Comparing minibinder variants against a YfiR family protein

The target is a YfiR family protein from Reichenbachiella: MKHNKIVFGLALILGILSSFQSQAQESKFKALFIYKFAEYIEWPSGKKNVTVGVAGKSDVSKELSNFAASKGNMTVLDIAGPGDVNKCDIVFLPKSIDNQVSAYNSAIGGKSVLVVSENSDLTGKGSDIGFYLESGKLRFLISEKSIRDKKMIPSSKLLALGKTI

The starting minibinder is: PEEAYRALYRELRRQGASDERARQLVETMRQYMDQYGPYGDDEEAFERLVAQGGEEAQQALRQFRILFMWVADFLLDQVRAAQ

Modelled complex:
Amino acid sequence: MKHNKIVFGLALILGILSSFQSQAQESKFKALFIYKFAEYIEWPSGKKNVTVGVAGKSDVSKELSNFAASKGNMTVLDIAGPGDVNKCDIVFLPKSIDNQVSAYNSAIGGKSVLVVSENSDLTGKGSDIGFYLESGKLRFLISEKSIRDKKMIPSSKLLALGKTI
Amino acid sequence: PEEAYRALYRELRRQGASDERARQLVETMRQYMDQYGPYGDDEEAFERLVAQGGEEAQQALRQFRILFMWVADFLLDQVRAAQ
Repeated sequence: MKHNKIVFGLALILGILSSFQSQAQESKFKALFIYKFAEYIEWPSGKKNVTVGVAGKSDVSKELSNFAASKGNMTVLDIAGPGDVNKCDIVFLPKSIDNQVSAYNSAIGGKSVLVVSENSDLTGKGSDIGFYLESGKLRFLISEKSIRDKKMIPSSKLLALGKTI
Repeated sequence: PEEAYRALYRELRRQGASDERARQLVETMRQYMDQYGPYGDDEEAFERLVAQGGEEAQQALRQFRILFMWVADFLLDQVRAAQ
């Protein structure tokens, strides 16, 4: 019976580690996708350095900062709330602050700020792009209309990779 | 799809990656495509879909190409930065 308890304990520990590793990879992919959203959107200013504001606490902030350090054409800010959106070209809203999407969208108004959320139900209803999982795979919904209404132009490649609503 | 992975290996080597590093980075690409590609970890299902043709096959090919290039750009930049 001791052997079974040891094996069960090891399996539980490995399961916890696998879940942690899966979340770390998910944040890295979200950061990669956010970096590519900046590249595959035509900004009205024509700027090359894009500022990404991360609201709340999220491992995506760390992963974006690693991309910014490597690439040199992205600035990452931890933002405290909707009052900081004027500093950003992209605002990433983690799932934990879904109840604030309306306040962020109101503060943005019609400015050319892309709103990316972790709740795809909000896509076209306050956010422009929403991450979701489909059979364990990271996908995103994209609202072409809301992006164009804010004078940003999403590339055909970006629209083809996402699910356009 | 194997042709895309072989082409990535050759380009990683051309950019200065060792054989070992190039193979590791190609394996990293496979893991990304298995997790996020249009066919997941079932490459034979992808081949069957592509062989059928039509709109679904063309969409899967387009999504594969776009995602592959997104990740490949990142991996190639890592090799260039190490120069």

All structures and binding outcomes here are computed from modelled interfaces, not measured.

Q: The first candidate changes Q to L at position 35, in binder helix 2, and I to A at position 66, in helix 4. Q35 grazes target F29 and K137, while I66 rests against target K157 and L161. What happens?

A: Predicted binding is much weaker, so the start remains the running best. The model cannot place this candidate reliably. Alanine may leave a hydrophobic gap, though either mutation could be responsible.

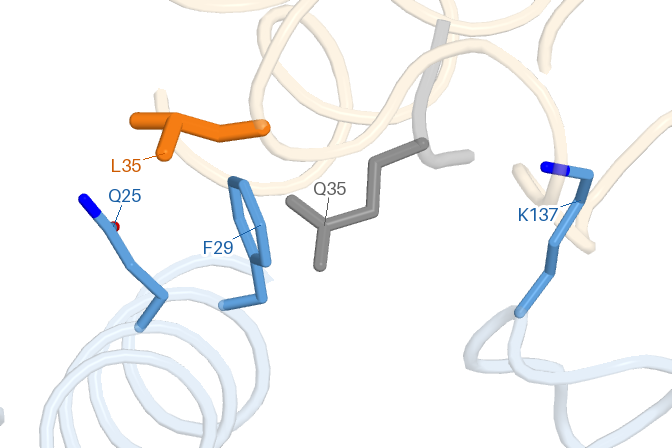
Q to L at position 35, overlaid on the earlier pose, with the old side chain gray, the new one orange, and target Q25, F29 and K137 blue. Each close-up shows one of several predicted models, with close polar atoms joined by dashes; the text goes by what most predictions agree on, which may be fewer bonds.

Q: What about Q to E at position 35, with W to Y at position 70? Q35 lies at the interface edge, and W70, in helix 4, nestles among target F33, K36, Y40 and L161.

A: The pair is predicted to be very harmful and is dropped. No dependable pose emerges, but tyrosine may be too small to cover the surface that tryptophan spans.

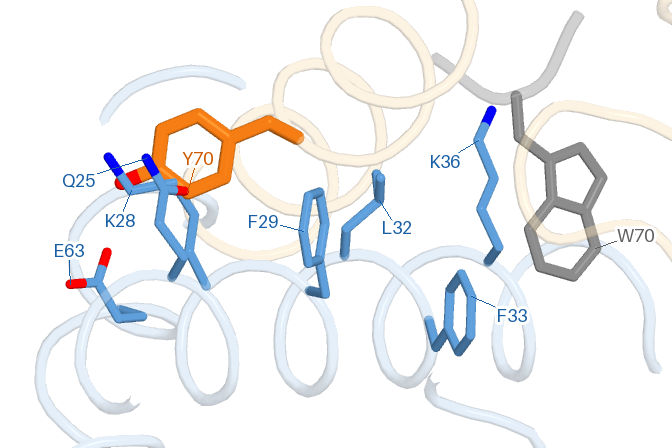
W to Y at position 70, overlaid on the earlier pose, with target F29, L32, F33 and K36.

Q: Suppose Y to F at position 36 accompanies Q to M at position 63. Binder Y36, in helix 2, contacts target F29, K137 and L138 and makes a backbone hydrogen bond to R139. Q63, in helix 4, hydrogen bonds to the backbone of target A160 and touches L161. How does this fare?

A: Predicted affinity decreases, and the start stays. The pose is uncertain. Methionine cannot reproduce glutamine's hydrogen bonding, which may contribute.

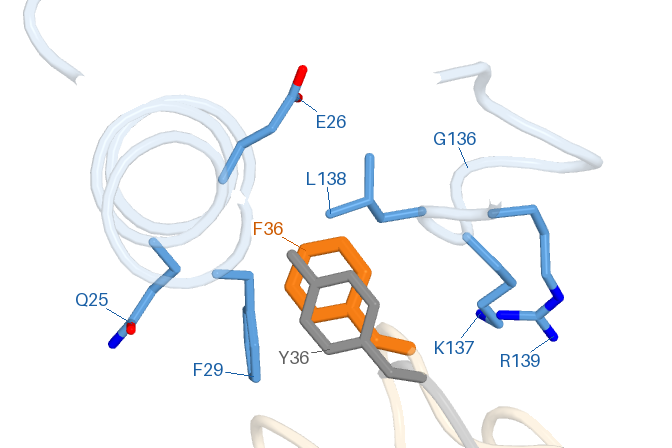
Y to F at position 36, with target F29, K137, L138 and R139.

Q: What does Y to L at position 36 do alone, replacing the ring that lies against target F29, K137 and L138?

A: It is predicted to be helpful, and this candidate becomes the running best. L36 keeps target F29, L138 and the backbone bond to R139, trading K137 for F33. The pose shifts: binder W70 gains a hydrogen bond to target Y40, while I66 loses target L161. A compact aliphatic side chain probably fits this hydrophobic patch better.

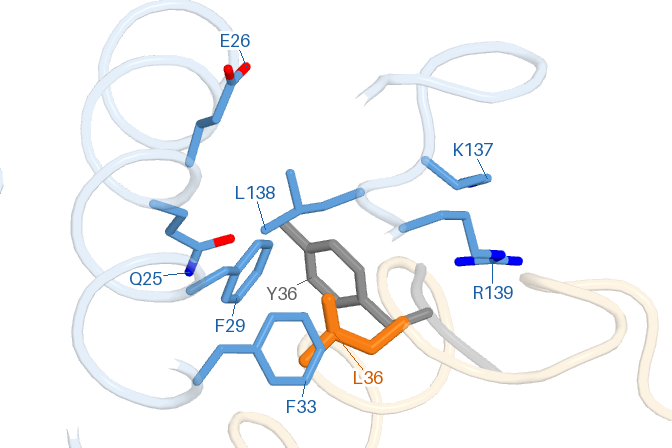
Y to L at position 36, with target F29, F33, L138 and R139.

Q: In the running best, L67 of helix 4 leans on target F33 and L161. What follows from L to K at position 67?

A: The candidate is far less likely to bind, by the model, and is set aside. It has no trustworthy pose, plausibly because a charge is costly to bury beside nonpolar side chains.

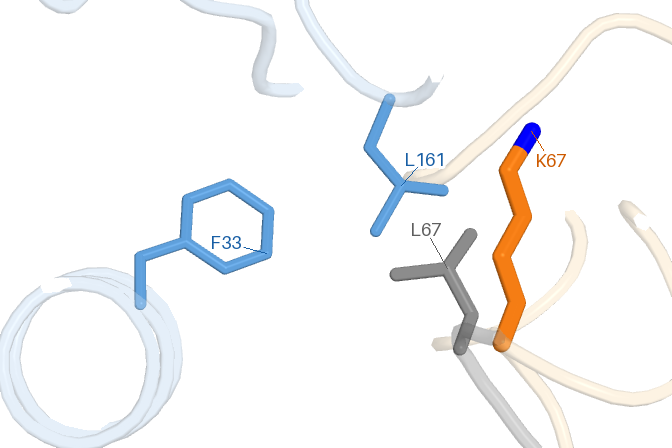
L to K at position 67, with target F33 and L161.

Q: How about Q to Y at position 31 and Q to I at position 63? Q31, in helix 2, hydrogen bonds to target Q25, while Q63 bonds to the target A160 backbone and contacts L161.

A: Predicted affinity decreases sharply, so neither is kept. Y31 only brushes target Q25, and I63 hardly reaches A160 and L161. The likely cost is giving up hydrogen bonds without gaining packing.

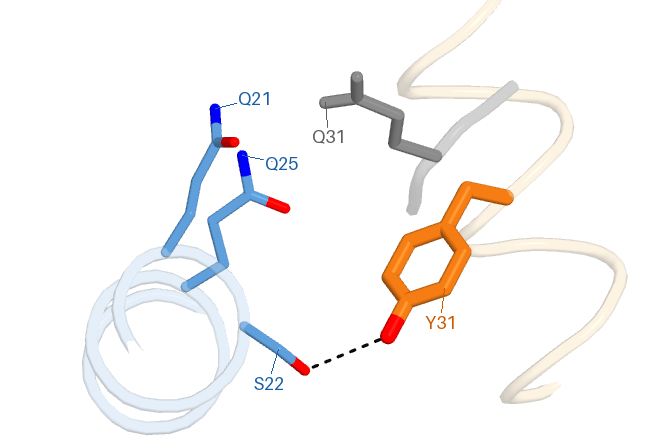
Q to Y at position 31, with target Q21, S22 and Q25.

Q: Binder D73, in helix 4, forms salt bridges with target K36 and K71 but sits near the like charge of E39. What is the effect of D to M at position 73?

A: It is computed to be strongly unfavorable, and D73 stays. With no clear pose, the inference is that pairing with the lysines outweighs any repulsion from E39.

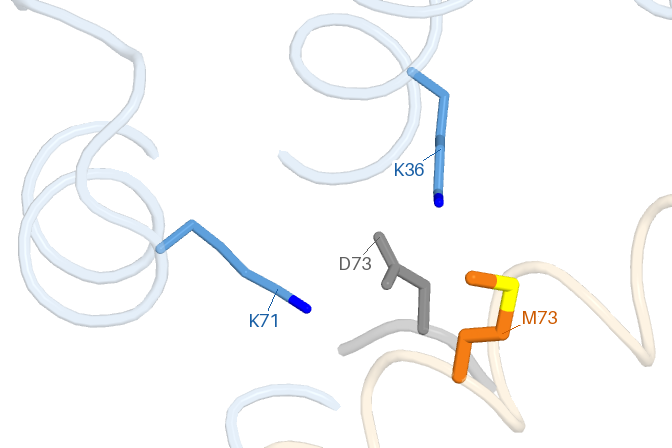
D to M at position 73, with target K36 and K71.

Q: Take I to F at position 66 with L to A at position 67. I66 contacts target K157, and L67 contacts target F33 and L161. What comes of redistributing this bulk?

A: Predicted binding is far weaker, and the running best stands. The model finds no convincing placement. Phenylalanine could crowd the interface, alanine could leave a cavity, or both.

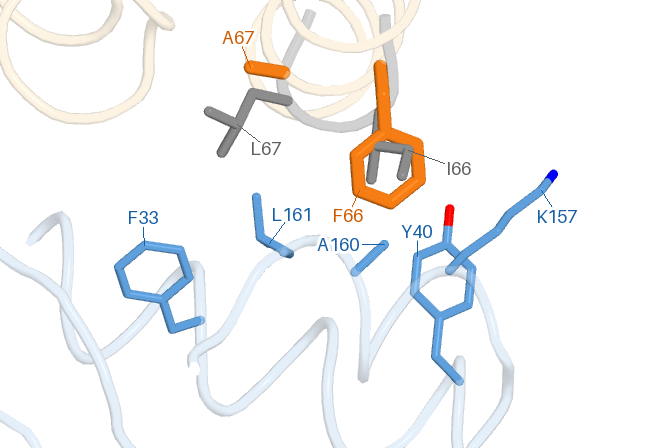
I to F at position 66 and L to A at position 67, with target F33, Y40, K157 and L161.

Q: What if L to F at position 36 joins F to Y at position 74? L36 sits against target F29, F33 and L138. F74, in helix 4, is surrounded by target L32, Y35, K36, F67 and K71.

A: The combination is predicted to be harmful and is not kept. F36 preserves leucine's contacts, but Y74 retains only target F67. This suggests that the added hydroxyl fits poorly, although it is not tested alone.

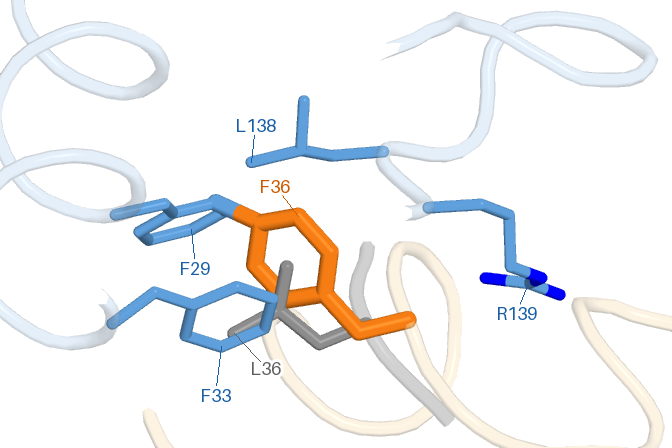
L to F at position 36, with target F29, F33, L138 and R139.

Q: Binder G37, in a loop, makes a backbone hydrogen bond to target R139, and L67 meets target F33 and L161. How do G to D at position 37 and L to V at position 67 fare?

A: Predicted affinity decreases greatly, and both are discarded. The binding geometry is unresolved. The loop may need glycine's backbone freedom, or valine may suit the helix less well than leucine.

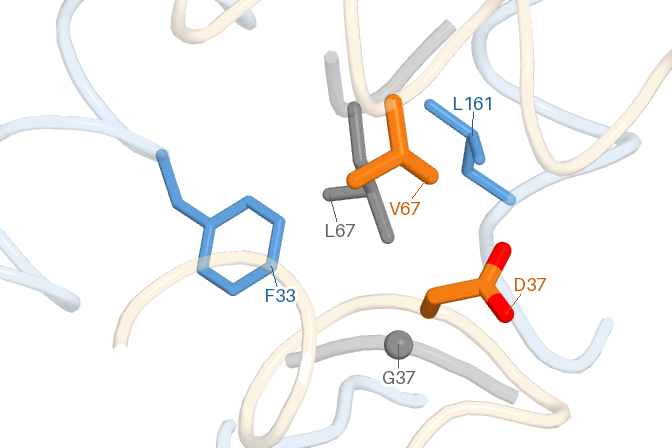
L to V at position 67 and G to D at position 37, with target F33 and L161.

Q: Consider Q to K at position 35 and D to P at position 77. Q35 now contacts target F29 and has a backbone bond to R139. D77, in helix 4, lies against target K71 in a salt bridge. What results?

A: By the model, this candidate is much less likely to bind, leaving the running best unchanged. No reliable pose is available. Proline removes the charge and probably distorts the helix, though lysine may contribute too.

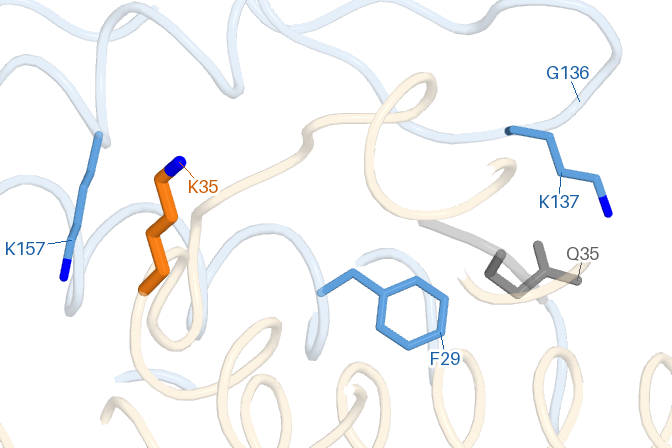
Q to K at position 35, overlaid on the earlier pose, with target F29, G136, K137 and K157.

Q: What happens with D to A at position 34 and D to S at position 73? D34, in helix 2, skims target K137, while D73 pairs with target K36 and K71.

A: Predicted binding is weaker, so both aspartates remain. A34 still skims K137, and S73 offers a hydrogen bond to target K36 in place of the salt bridges. Losing that charge is the likelier cause.

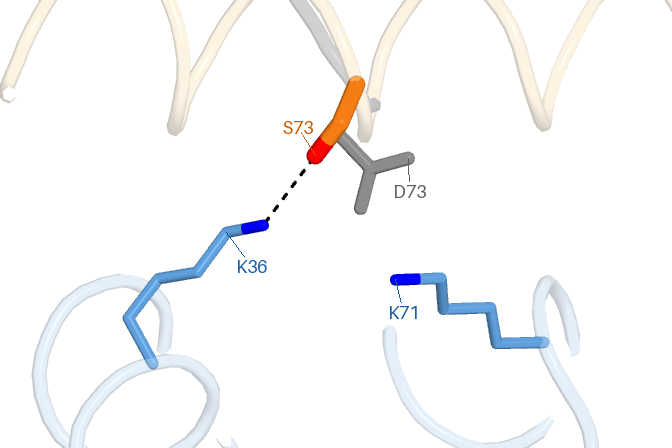
D to S at position 73, with target K36 and K71.

Q: And Q to H at position 35, with M to E at position 69? Q35 touches target F29 and makes a backbone bond to R139, whereas M69, in helix 4, has no consistent target partner.

A: Predicted affinity increases, and both mutations enter the running best. H35 stays against F29 without the R139 bond, and E69 forms a salt bridge with target K157. The new charge pair is a plausible reason, but neither mutation is isolated.

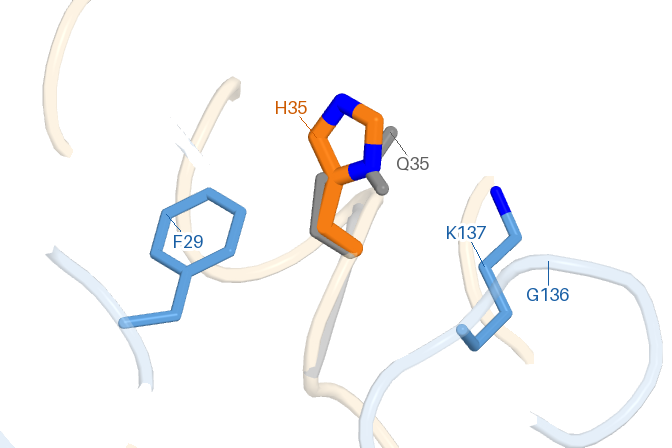
Q to H at position 35, with target F29, G136 and K137.

Q: In helix 2, M33 makes no lasting target contact, and D34 now has a backbone hydrogen bond to target K137. What do M to Q at position 33 and D to R at position 34 do?

A: They are computed to be favorable and are carried forward. Q33 also lacks a steady partner, and R34 only grazes K137. Elsewhere, I66 regains target L161, while L67 loses target F33 and L161. These contacts do not clearly explain the gain.

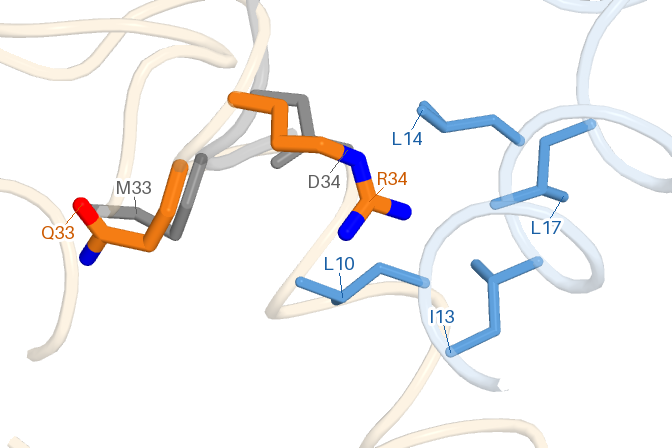
D to R at position 34 and M to Q at position 33, with the old binder overlaid on the new pose and target L10, I13, L14 and L17 drawn.

Q: Suppose P to Q at position 38 comes with W to F at position 70. Loop residue P38 lightly touches target R139. W70 contacts target F33, K36, Y40 and L161 and hydrogen bonds to Y40. What is the outcome?

A: The pair is predicted to be severely harmful and is left behind. Its pose is uncertain. Phenylalanine, like the earlier tyrosine, is smaller than tryptophan, suggesting that the broad ring matters, though replacing proline could also loosen the loop.

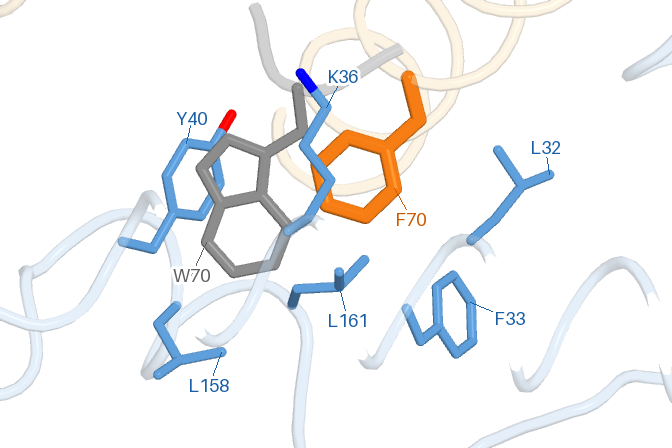
W to F at position 70, with target F33, K36, Y40 and L161.

Q: What about L to K at position 36 and F to L at position 74? L36 lies on target F29, F33 and L138, with a backbone bond to R139. F74 sits among target L32, Y35, K36, F67 and K71.

A: This is computed to be highly unfavorable, and the running best holds. The new lysine has no stable target contact, and L74 meets target F29, L32 and F67 in a shifted pose. Binder L67 and W70 pick up target F33 and F37, respectively, but binder Y32, H35 and G37 lose target L32, F29 and R139. A charge at the hydrophobic patch probably dislodges helix 2.

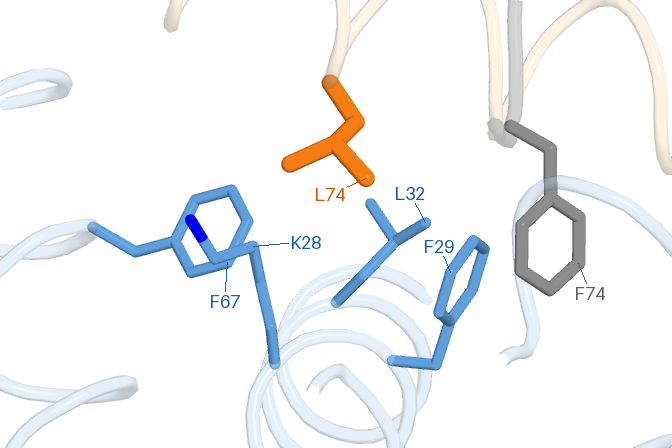
F to L at position 74, with the old binder overlaid on the new pose and target K28, F29, L32 and F67 drawn.

The best design overall carries M to Q at position 33, D to R at position 34, Q to H at position 35, Y to L at position 36 and M to E at position 69. Its predicted binding is much stronger than the start's, and its interface is modelled with confidence.

Its sequence is: PEEAYRALYRELRRQGASDERARQLVETMRQYQRHLGPYGDDEEAFERLVAQGGEEAQQALRQFRILFEWVADFLLDQVRAAQ

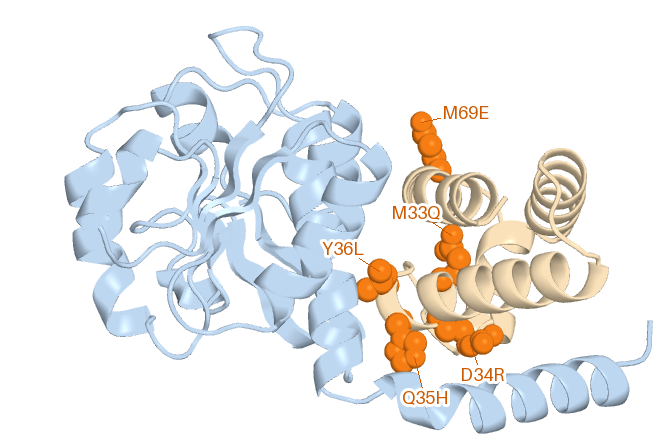
The whole final complex, with the target pale blue, the binder pale orange and side chains that differ from the start as orange spheres.

Against this target, the predictions favor a hydrophobic center bordered by acidic residues. At the center, they prefer leucine at binder position 36 against target F29, F33 and L138, tryptophan at 70 reaching F33, Y40 and L161, and phenylalanine at 74 beside target L32, Y35 and F67. Binder Y32, H35 and I66 extend that packing.

Around it, binder D41, E69, D73 and D77 pair with the target's lysines: D41 with K137, E69 with K157, D73 with K36 and K71, and D77 with K71. The predictions also favor keeping glutamine at 63 for the target A160 backbone, and the backbone bonds from binder L36 and G37 to target R139.

They argue against lysine at binder position 67 and against neutralizing D73. With less certainty, because those mutations come in pairs, they also disfavor lysine at 36, smaller rings at 70, nonpolar replacements at 63, tyrosine or leucine at 74, and proline at 77.